The target is a MaoC-like domain-containing protein from Pseudomonadales, possibly one domain of a longer chain. Its site combines an exposed strand with the N-terminal segment and nearby short helices. The binder is an 81-residue helical miniprotein whose first two helices lie against this surface. Every structure and outcome described here is computed, and none is measured.

Target sequence: MSLVPITDPNLRESLLGSCYTACKLMDDESVRGFAEISGDTNPIHLDDDYASESRYKKRIAHGLLSASLFSGIFGTQFPGAGCVYAEQSLVFKRPVYIGDEVVATAELVSIDDSGQSLEFDTRCEVKGRRVLEGRAKVFIPKQR

Starting binder: SIRAYVAAQQEAAQAGLQLLNIIYSDKNKELSKEAKELLIEFFKLNKKSLKMSVDSAAKAFEKLLKKMEKFLEKAEKAQNQ

In silico complex, binder last:
């Protein structure tokens, strides 16, 4: 069963403002794994001595690792398989340190008349403080 | 806890995707209506969870998930008839 545009008015009304969350512990293994996958081996992420001399004073997780949690939300929670993750803006507010637990939230703020174009307010927090924020545009394509 | 909240919401969201499949396959009008009512309840809870304590939200999603799972079992049995 393929995903279809959300056109039912009661579904659309109840869906607006709904939120979806994911969380992840940003441990050493996760950060090293993301460095391998992404190719981002900047020593600020991987080298304690280098990081200790930086403005951050400790190793930090990649900003995009935190943002990757939005992809998991859209692909597995809502809209799910068949959606098109088309756009994502990001503003990085605070560093994420090794050992921090990141909570990602996607909140639906807009759905067009066709039910195909969805816009989400996306944010990540550590201990309740914003570490990144942005907007995502996700499409539910028409079935062919 | 925040982990309990996130886990309960994620499981309910995955059940919600199964409800969407029932609604859009539309093989049984009564099942489609029930699936839609449950899905609306889920979306409303997702909206309200922003204003709830973490523990209250987790419990609410766990309760809703049990309702959704009972319905999905019923829908699966109807499919096999």
């Amino acid at each position: 069963m393929s995903l279809v545009p959300i056109t039912d008015p009661n579904l659309r009304e109840s869906l607006l403002g709904s939120c979806y969350t994911a969380c992840k512990l940003m441990d050493d293994e996760s950060v090293r794994g993301f460095a391998e996958i992404s190719g981002d081996t900047n020593p600020i992420h991987l080298d304690d001595d280098y990081a200790s001399e930086s403005r951050y004073k400790k190793r930090i997780a990649h900003g995009l690792l935190s943002a990757s949690l939005f992809s998991g939300i859209f692909g597995t929670q809502f809209p799910g398989a068949g959606c098109v993750y088309a756009e994502q803006s990001l503003v990085f507010k605070r560093p994420v340190y090794i050992g921090d637990e990141v909570v990602a939230t996607a909140e639906l703020v807009s759905i067009d008349d066709s039910g195909q174009s969805l816009e989400f307010d996306t944010r990540c927090e550590v201990k309740g403080r914003r570490v990144l924020e942005g907007r995502a545009k996700v499409f539910i394509p028409k079935q062919r | 806890s925040i982990r309990a909240y996130v886990a309960a919401q994620q499981e309910a969201a995955q059940a919600g995707l199964q409800l969407l499949n029932i609604i859009y396959s539309d093989k049984n009008k009564e099942l489609s209506k029930e699936a839609k009512e449950l899905l609306i309840e889920f979306f409303k809870l997702n909206k309200k969870s922003l204003k709830m304590s973490v523990d209250s939200a987790a419990k609410a999603f766990e309760k809703l998930l049990k309702k959704m799972e009972k319905f999905l079992e019923k829908a699966e049995k109807a499919q096999n008839q």

## Candidate 1: Y5R

Binder Y5, in the first helix, rests against T21 on the target's strand. With arginine there, the candidate ranks higher than the start. R5 hydrogen-bonds to T21, which suggests that this hydroxyl is better served by a flexible polar partner than by a ring. Y5R is carried forward.

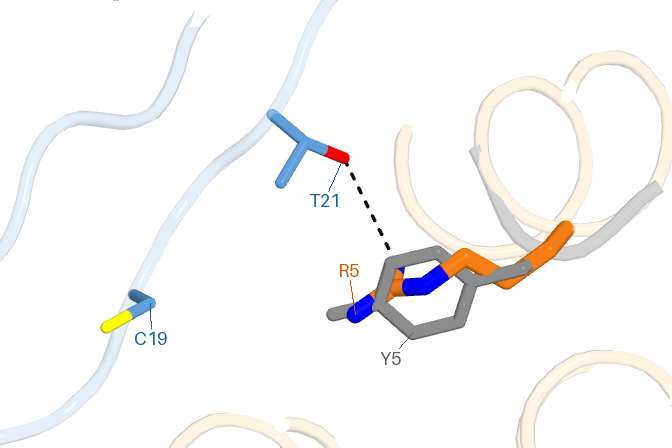
Y5R beside target C19 and T21, with the old side chain in gray, the new one in orange and target residues in blue. Only one of the repeated predictions is pictured each time, with dashes for its possible hydrogen bonds; the text goes by what most predictions agree on, which may be fewer bonds.

## Candidate 2: I23F

Binder I23, near the end of the first helix, has no consistent contact with the target. Phenylalanine is expected to help. It reaches target D8 and L11, while neighboring binder Y24 gains hydrogen bonds to the backbone of target T7 and D8. The ring probably fills space that isoleucine leaves open. I23F joins the best design so far.

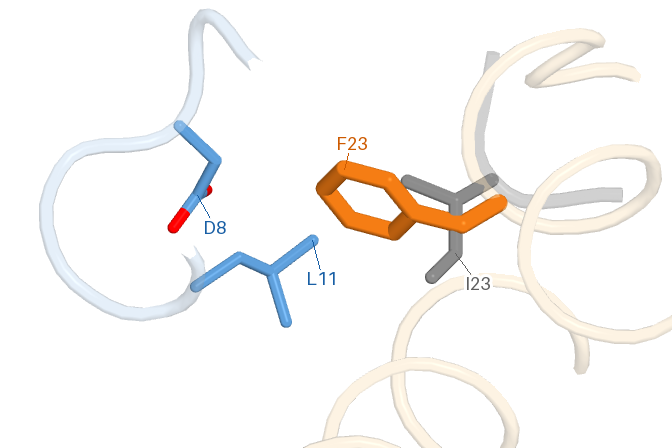
I23F with target D8 and L11.

## Candidate 3: N21Y

In the first helix, binder N21 only grazes target M1 and S2. Tyrosine leaves the ranking essentially unchanged. The ring lies against M1, but a contact with a potentially mobile chain end may be worth little. It is not adopted here.

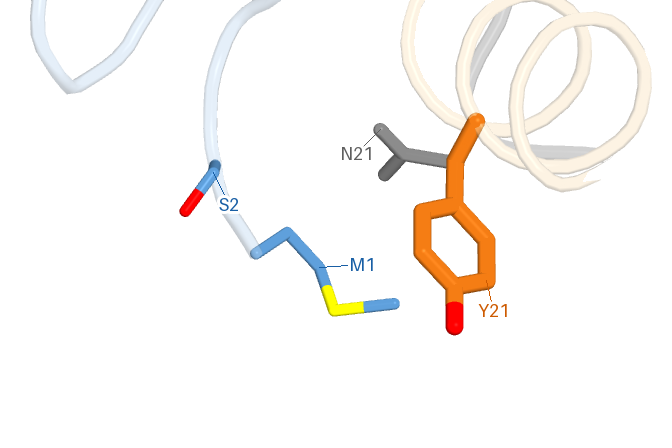
N21Y near target M1 and S2.

## Candidate 4: R5M+V6E+F23Y

Binder R5 hydrogen-bonds to target T21, V6 covers target T21, A22 and C23, and F23 meets target D8 and L11. The calculation strongly disfavors this combination. M5 scarcely reaches T21 and E6 retains only A22, although Y23 keeps its packing and adds a hydrogen bond to D8. Losing hold on the strand while placing a charge on a largely nonpolar patch is a plausible cause, but the replacements cannot be judged separately.

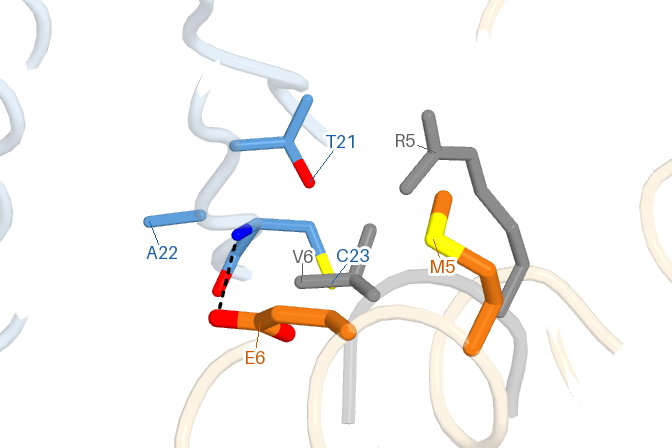
V6E and R5M against target T21, A22 and C23.

## Candidate 5: A13S

Midway along the first helix, binder A13 sits against target Y20 and Q77. Serine ranks about level with it. S13 preserves that packing and hydrogen-bonds to Q77, a gain perhaps offset by the cost of stripping water from the hydroxyl. Alanine stays.

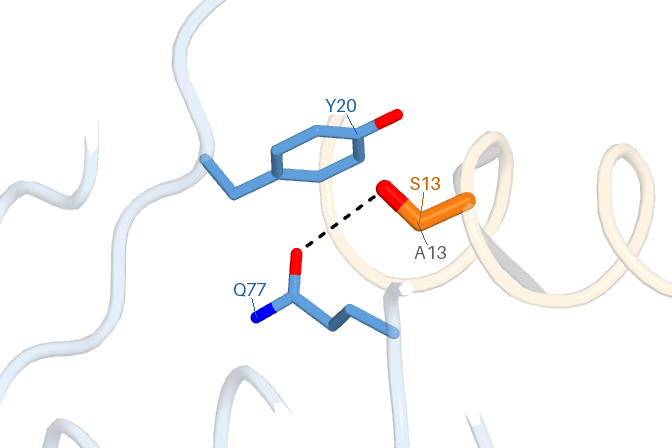
A13S with target Y20 and Q77.

## Candidate 6: Q10L

Binder Q10, also in the first helix, leans on target Q77. Leucine is expected neither to help nor to hurt. It packs on the same residue, so the glutamine's amide appears dispensable. The best design so far is unchanged.

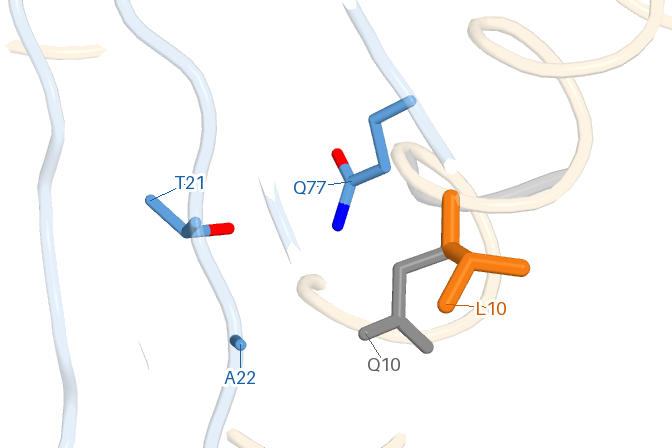
Q10L near target T21, A22 and Q77.

## Candidate 7: V6A+F43Q+K47Q

Binder V6 covers target T21 through C23. In the binder's second helix, F43 lies on target S14 and L15, and K47 on target G17. This candidate ranks far lower. A6 hardly touches the strand and Q43 loses S14, while both glutamines hydrogen-bond to the backbone of target L16. The new polar contacts probably fail to repay the lost hydrophobic surface, though no single replacement is isolated.

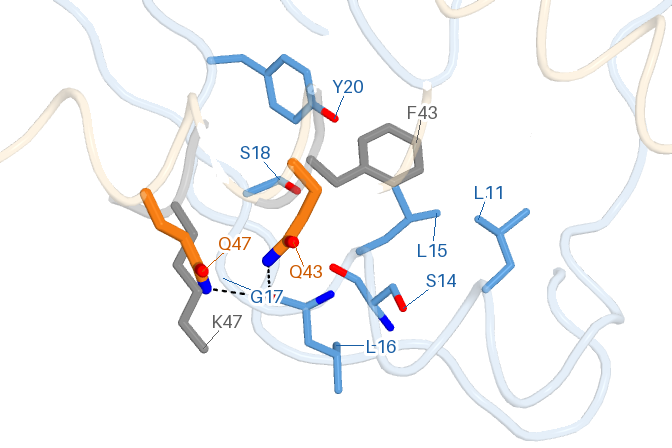
F43Q and K47Q beside target L11, S14 through S18, and Y20.

## Candidate 8: I40F

Binder I40, in the second helix, touches target S14. Phenylalanine is expected to hurt. The ring extends to target N10 and L11, while binder K36 loses its contact with N10. The added bulk may displace a neighbor on a partly polar surface that offers the ring little in return. Isoleucine stays.

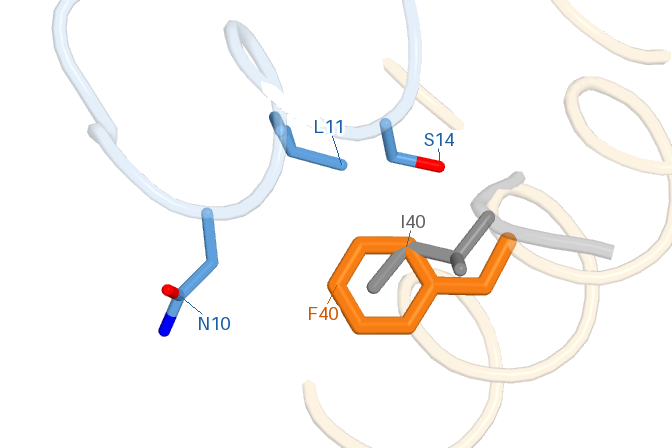
I40F with target N10, L11 and S14.

## Candidate 9: L20F+F43M+K47P

Binder L20 contacts target F78, F43 contacts target S14 and L15, and K47 contacts target G17. The set is heavily disfavored by the calculation, which finds no reliable binding arrangement. Proline could disrupt the second helix, and the other replacements could upset hydrophobic packing, but there are no trustworthy contacts to test either idea.

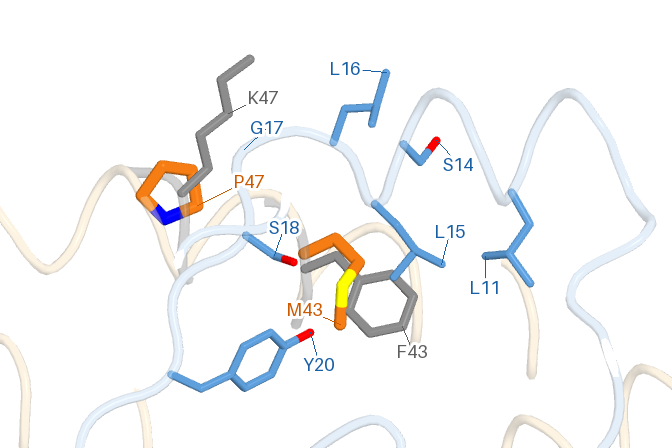
F43M and K47P with target L11, S14 through S18, and Y20.

## Candidate 10: R3H+L17F+L50Y

Binder R3 forms a salt bridge with target E101, L17 lies on target Q77 and G80, and L50 touches target C19. Together the replacements are expected to hurt badly. H3 keeps a hydrogen bond to E101 without the salt bridge, and F17 leaves its former partners for target M1. Y50 additionally reaches target T105 and hydrogen-bonds to target R123. The losses along the first helix may outweigh this gain, although blame cannot be apportioned.

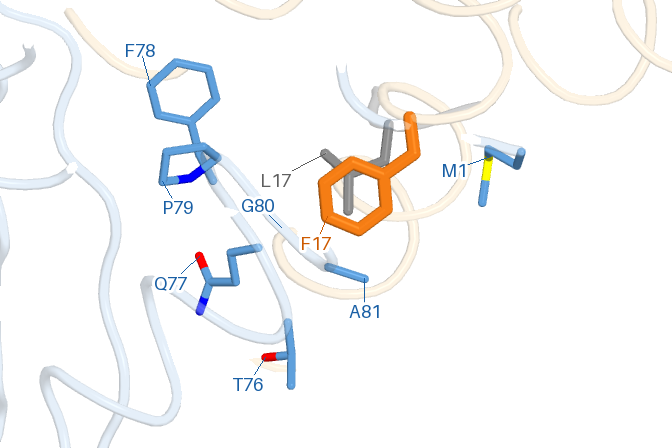
L17F near target M1 and T76 through A81.

## Candidate 11: I2M

At the tip of the first helix, binder I2 just brushes target E101 and V103. Methionine makes no appreciable difference to the ranking. It settles against V103, a peripheral contact that probably adds too little to matter, and is not kept.

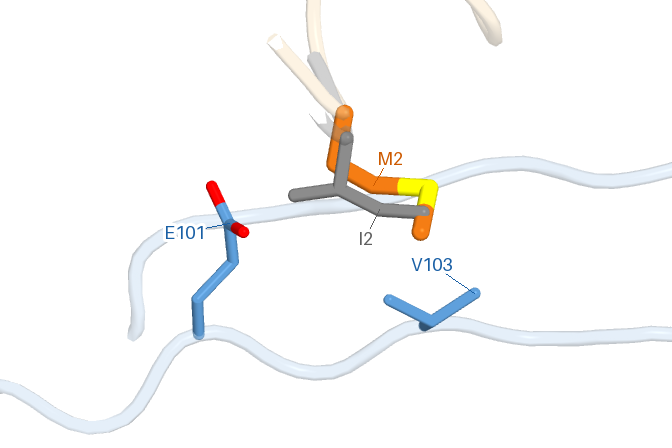
I2M with target E101 and V103.

## Candidate 12: E73A

Binder E73 sits in the third helix, with no lasting target contact. The calculation is indifferent to alanine here. A73 also stays clear of the target, consistent with a position outside the interface. Glutamate is retained.

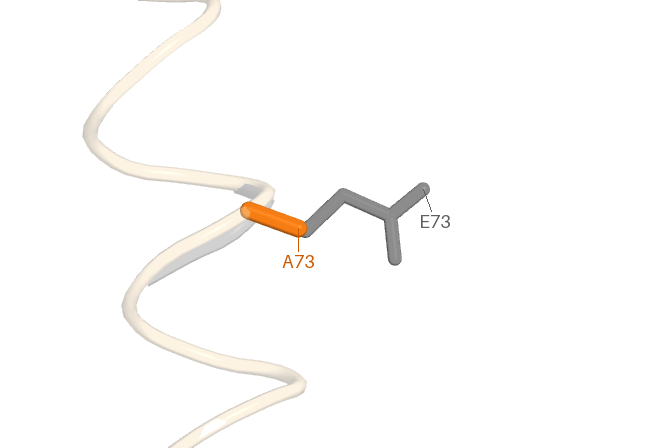
E73A, with no target residue close enough to be drawn.

## Candidate 13: Q9Y+F23K+N46F

Binder Q9 hydrogen-bonds to the backbone of target C19 and T21 and to the T21 side chain. Binder F23 rests on target D8 and L11, and N46 on target S18 and C19. The candidate ranks much lower, and its placement on the target is uncertain. Bulky rings may be unable to replace amides along the strand's edge, and lysine may be a poor cover for L11. These remain guesses about a combined change.

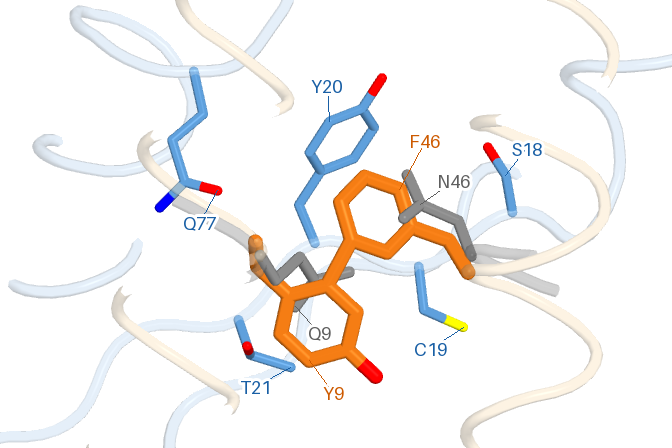
Q9Y and N46F, laid onto the earlier design's pose, beside target S18 through T21 and Q77.

## Candidate 14: Q10Y+N21Y+D26T

Binder Q10 touches target Q77, N21 grazes target M1 and S2, and D26, in a loop, makes no regular target contact. The calculation favors this combination. Y10 packs on Q77, Y21 packs on M1, and T26 stays off the target. Binder Q18 also reaches M1, and Y24 gains a hydrogen bond to target T7.

Broader coverage of the site may explain the gain. N21Y alone is neutral, so the benefit seems to need at least one of the other replacements, but which is unresolved. All three are carried forward.

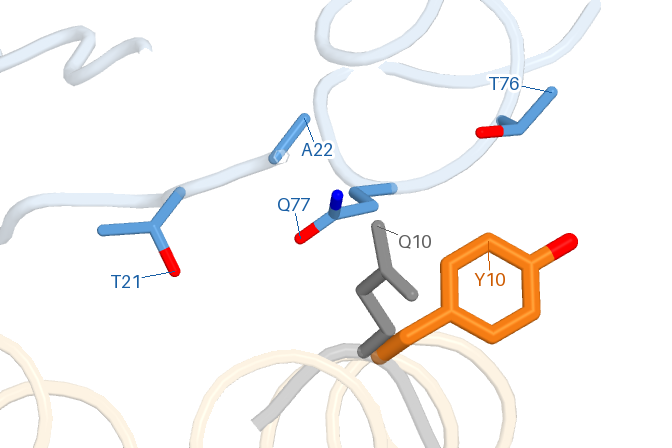
Q10Y near target T21, A22, T76 and Q77.

## Candidate 15: L39F

In the second helix, binder L39 packs against target L11. Phenylalanine is expected to hurt considerably. F39 keeps L11 and adds target F78, and binder I40 and F43 also gain contacts. The contacts do not explain the drop, though crowding in an already filled space is possible. Leucine stays.

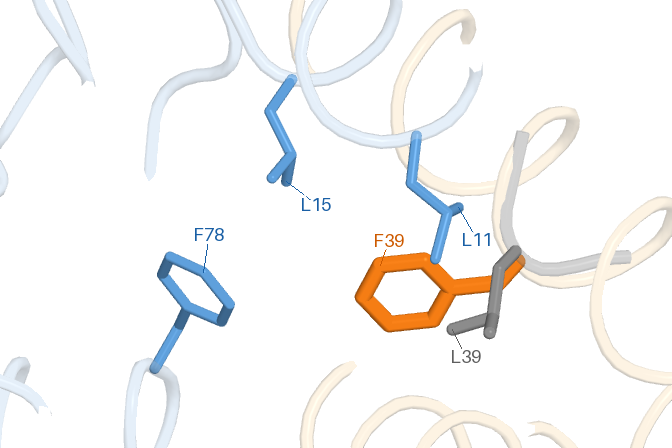
L39F with target L11, L15 and F78.

## Candidate 16: A13S+L64V+N80S

Binder A13 meets target Y20 and Q77, while L64 in the third helix and N80 near the binder's end have no steady target partners. The ranking holds roughly constant. S13 again hydrogen-bonds to Q77, and V64 and S80 remain off the interface. As before, the extra bond brings no evident benefit, and the set is not adopted.

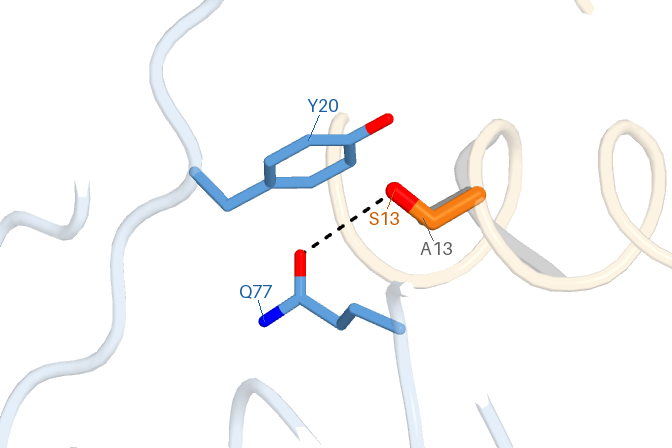
A13S beside target Y20 and Q77.

## The resulting design

Candidate 14 is the best overall, carrying Y5R+Q10Y+N21Y+I23F+D26T. It ranks far higher than the start, and its interface is predicted with confidence.

Final binder: SIRARVAAQYEAAQAGLQLLYIFYSTKNKELSKEAKELLIEFFKLNKKSLKMSVDSAAKAFEKLLKKMEKFLEKAEKAQNQ

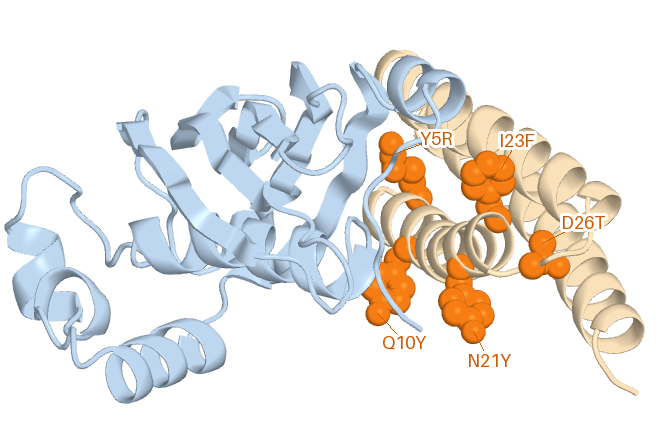
The whole final complex, with the target in pale blue, the binder in pale orange and side chains that differ from the start as orange spheres.

## What this target wants

Along the target's strand, the predictions favor polar partners beside compact hydrophobic packing. Binder R5 bonds to T21, Q9 to the exposed backbone and N46 to S18, while V6 covers T21 through C23. Binder R3 supplies a positive charge for target E101, as K36 does for target D8.

Around target L11, L15 and F78, the favored arrangement is hydrophobic and sensitive to size: phenylalanine at binder positions 23 and 43, leucine at 20 and 39, and isoleucine at 40. Beside it, binder Y24 hydrogen-bonds to the target's N-terminal loop. Target Q77 is met by binder Y10, a small residue at 13 and L17. Single replacements directly support R5, F23, L39 and I40; most other preferences rest on modelled contacts or combined changes.

The predictions argue against phenylalanine at binder positions 39 and 40. They also disfavor combinations that remove V6, F43 or Q9, or put proline in the second helix. An added contact or hydrogen bond is not in itself expected to strengthen binding, especially at the rim of the site.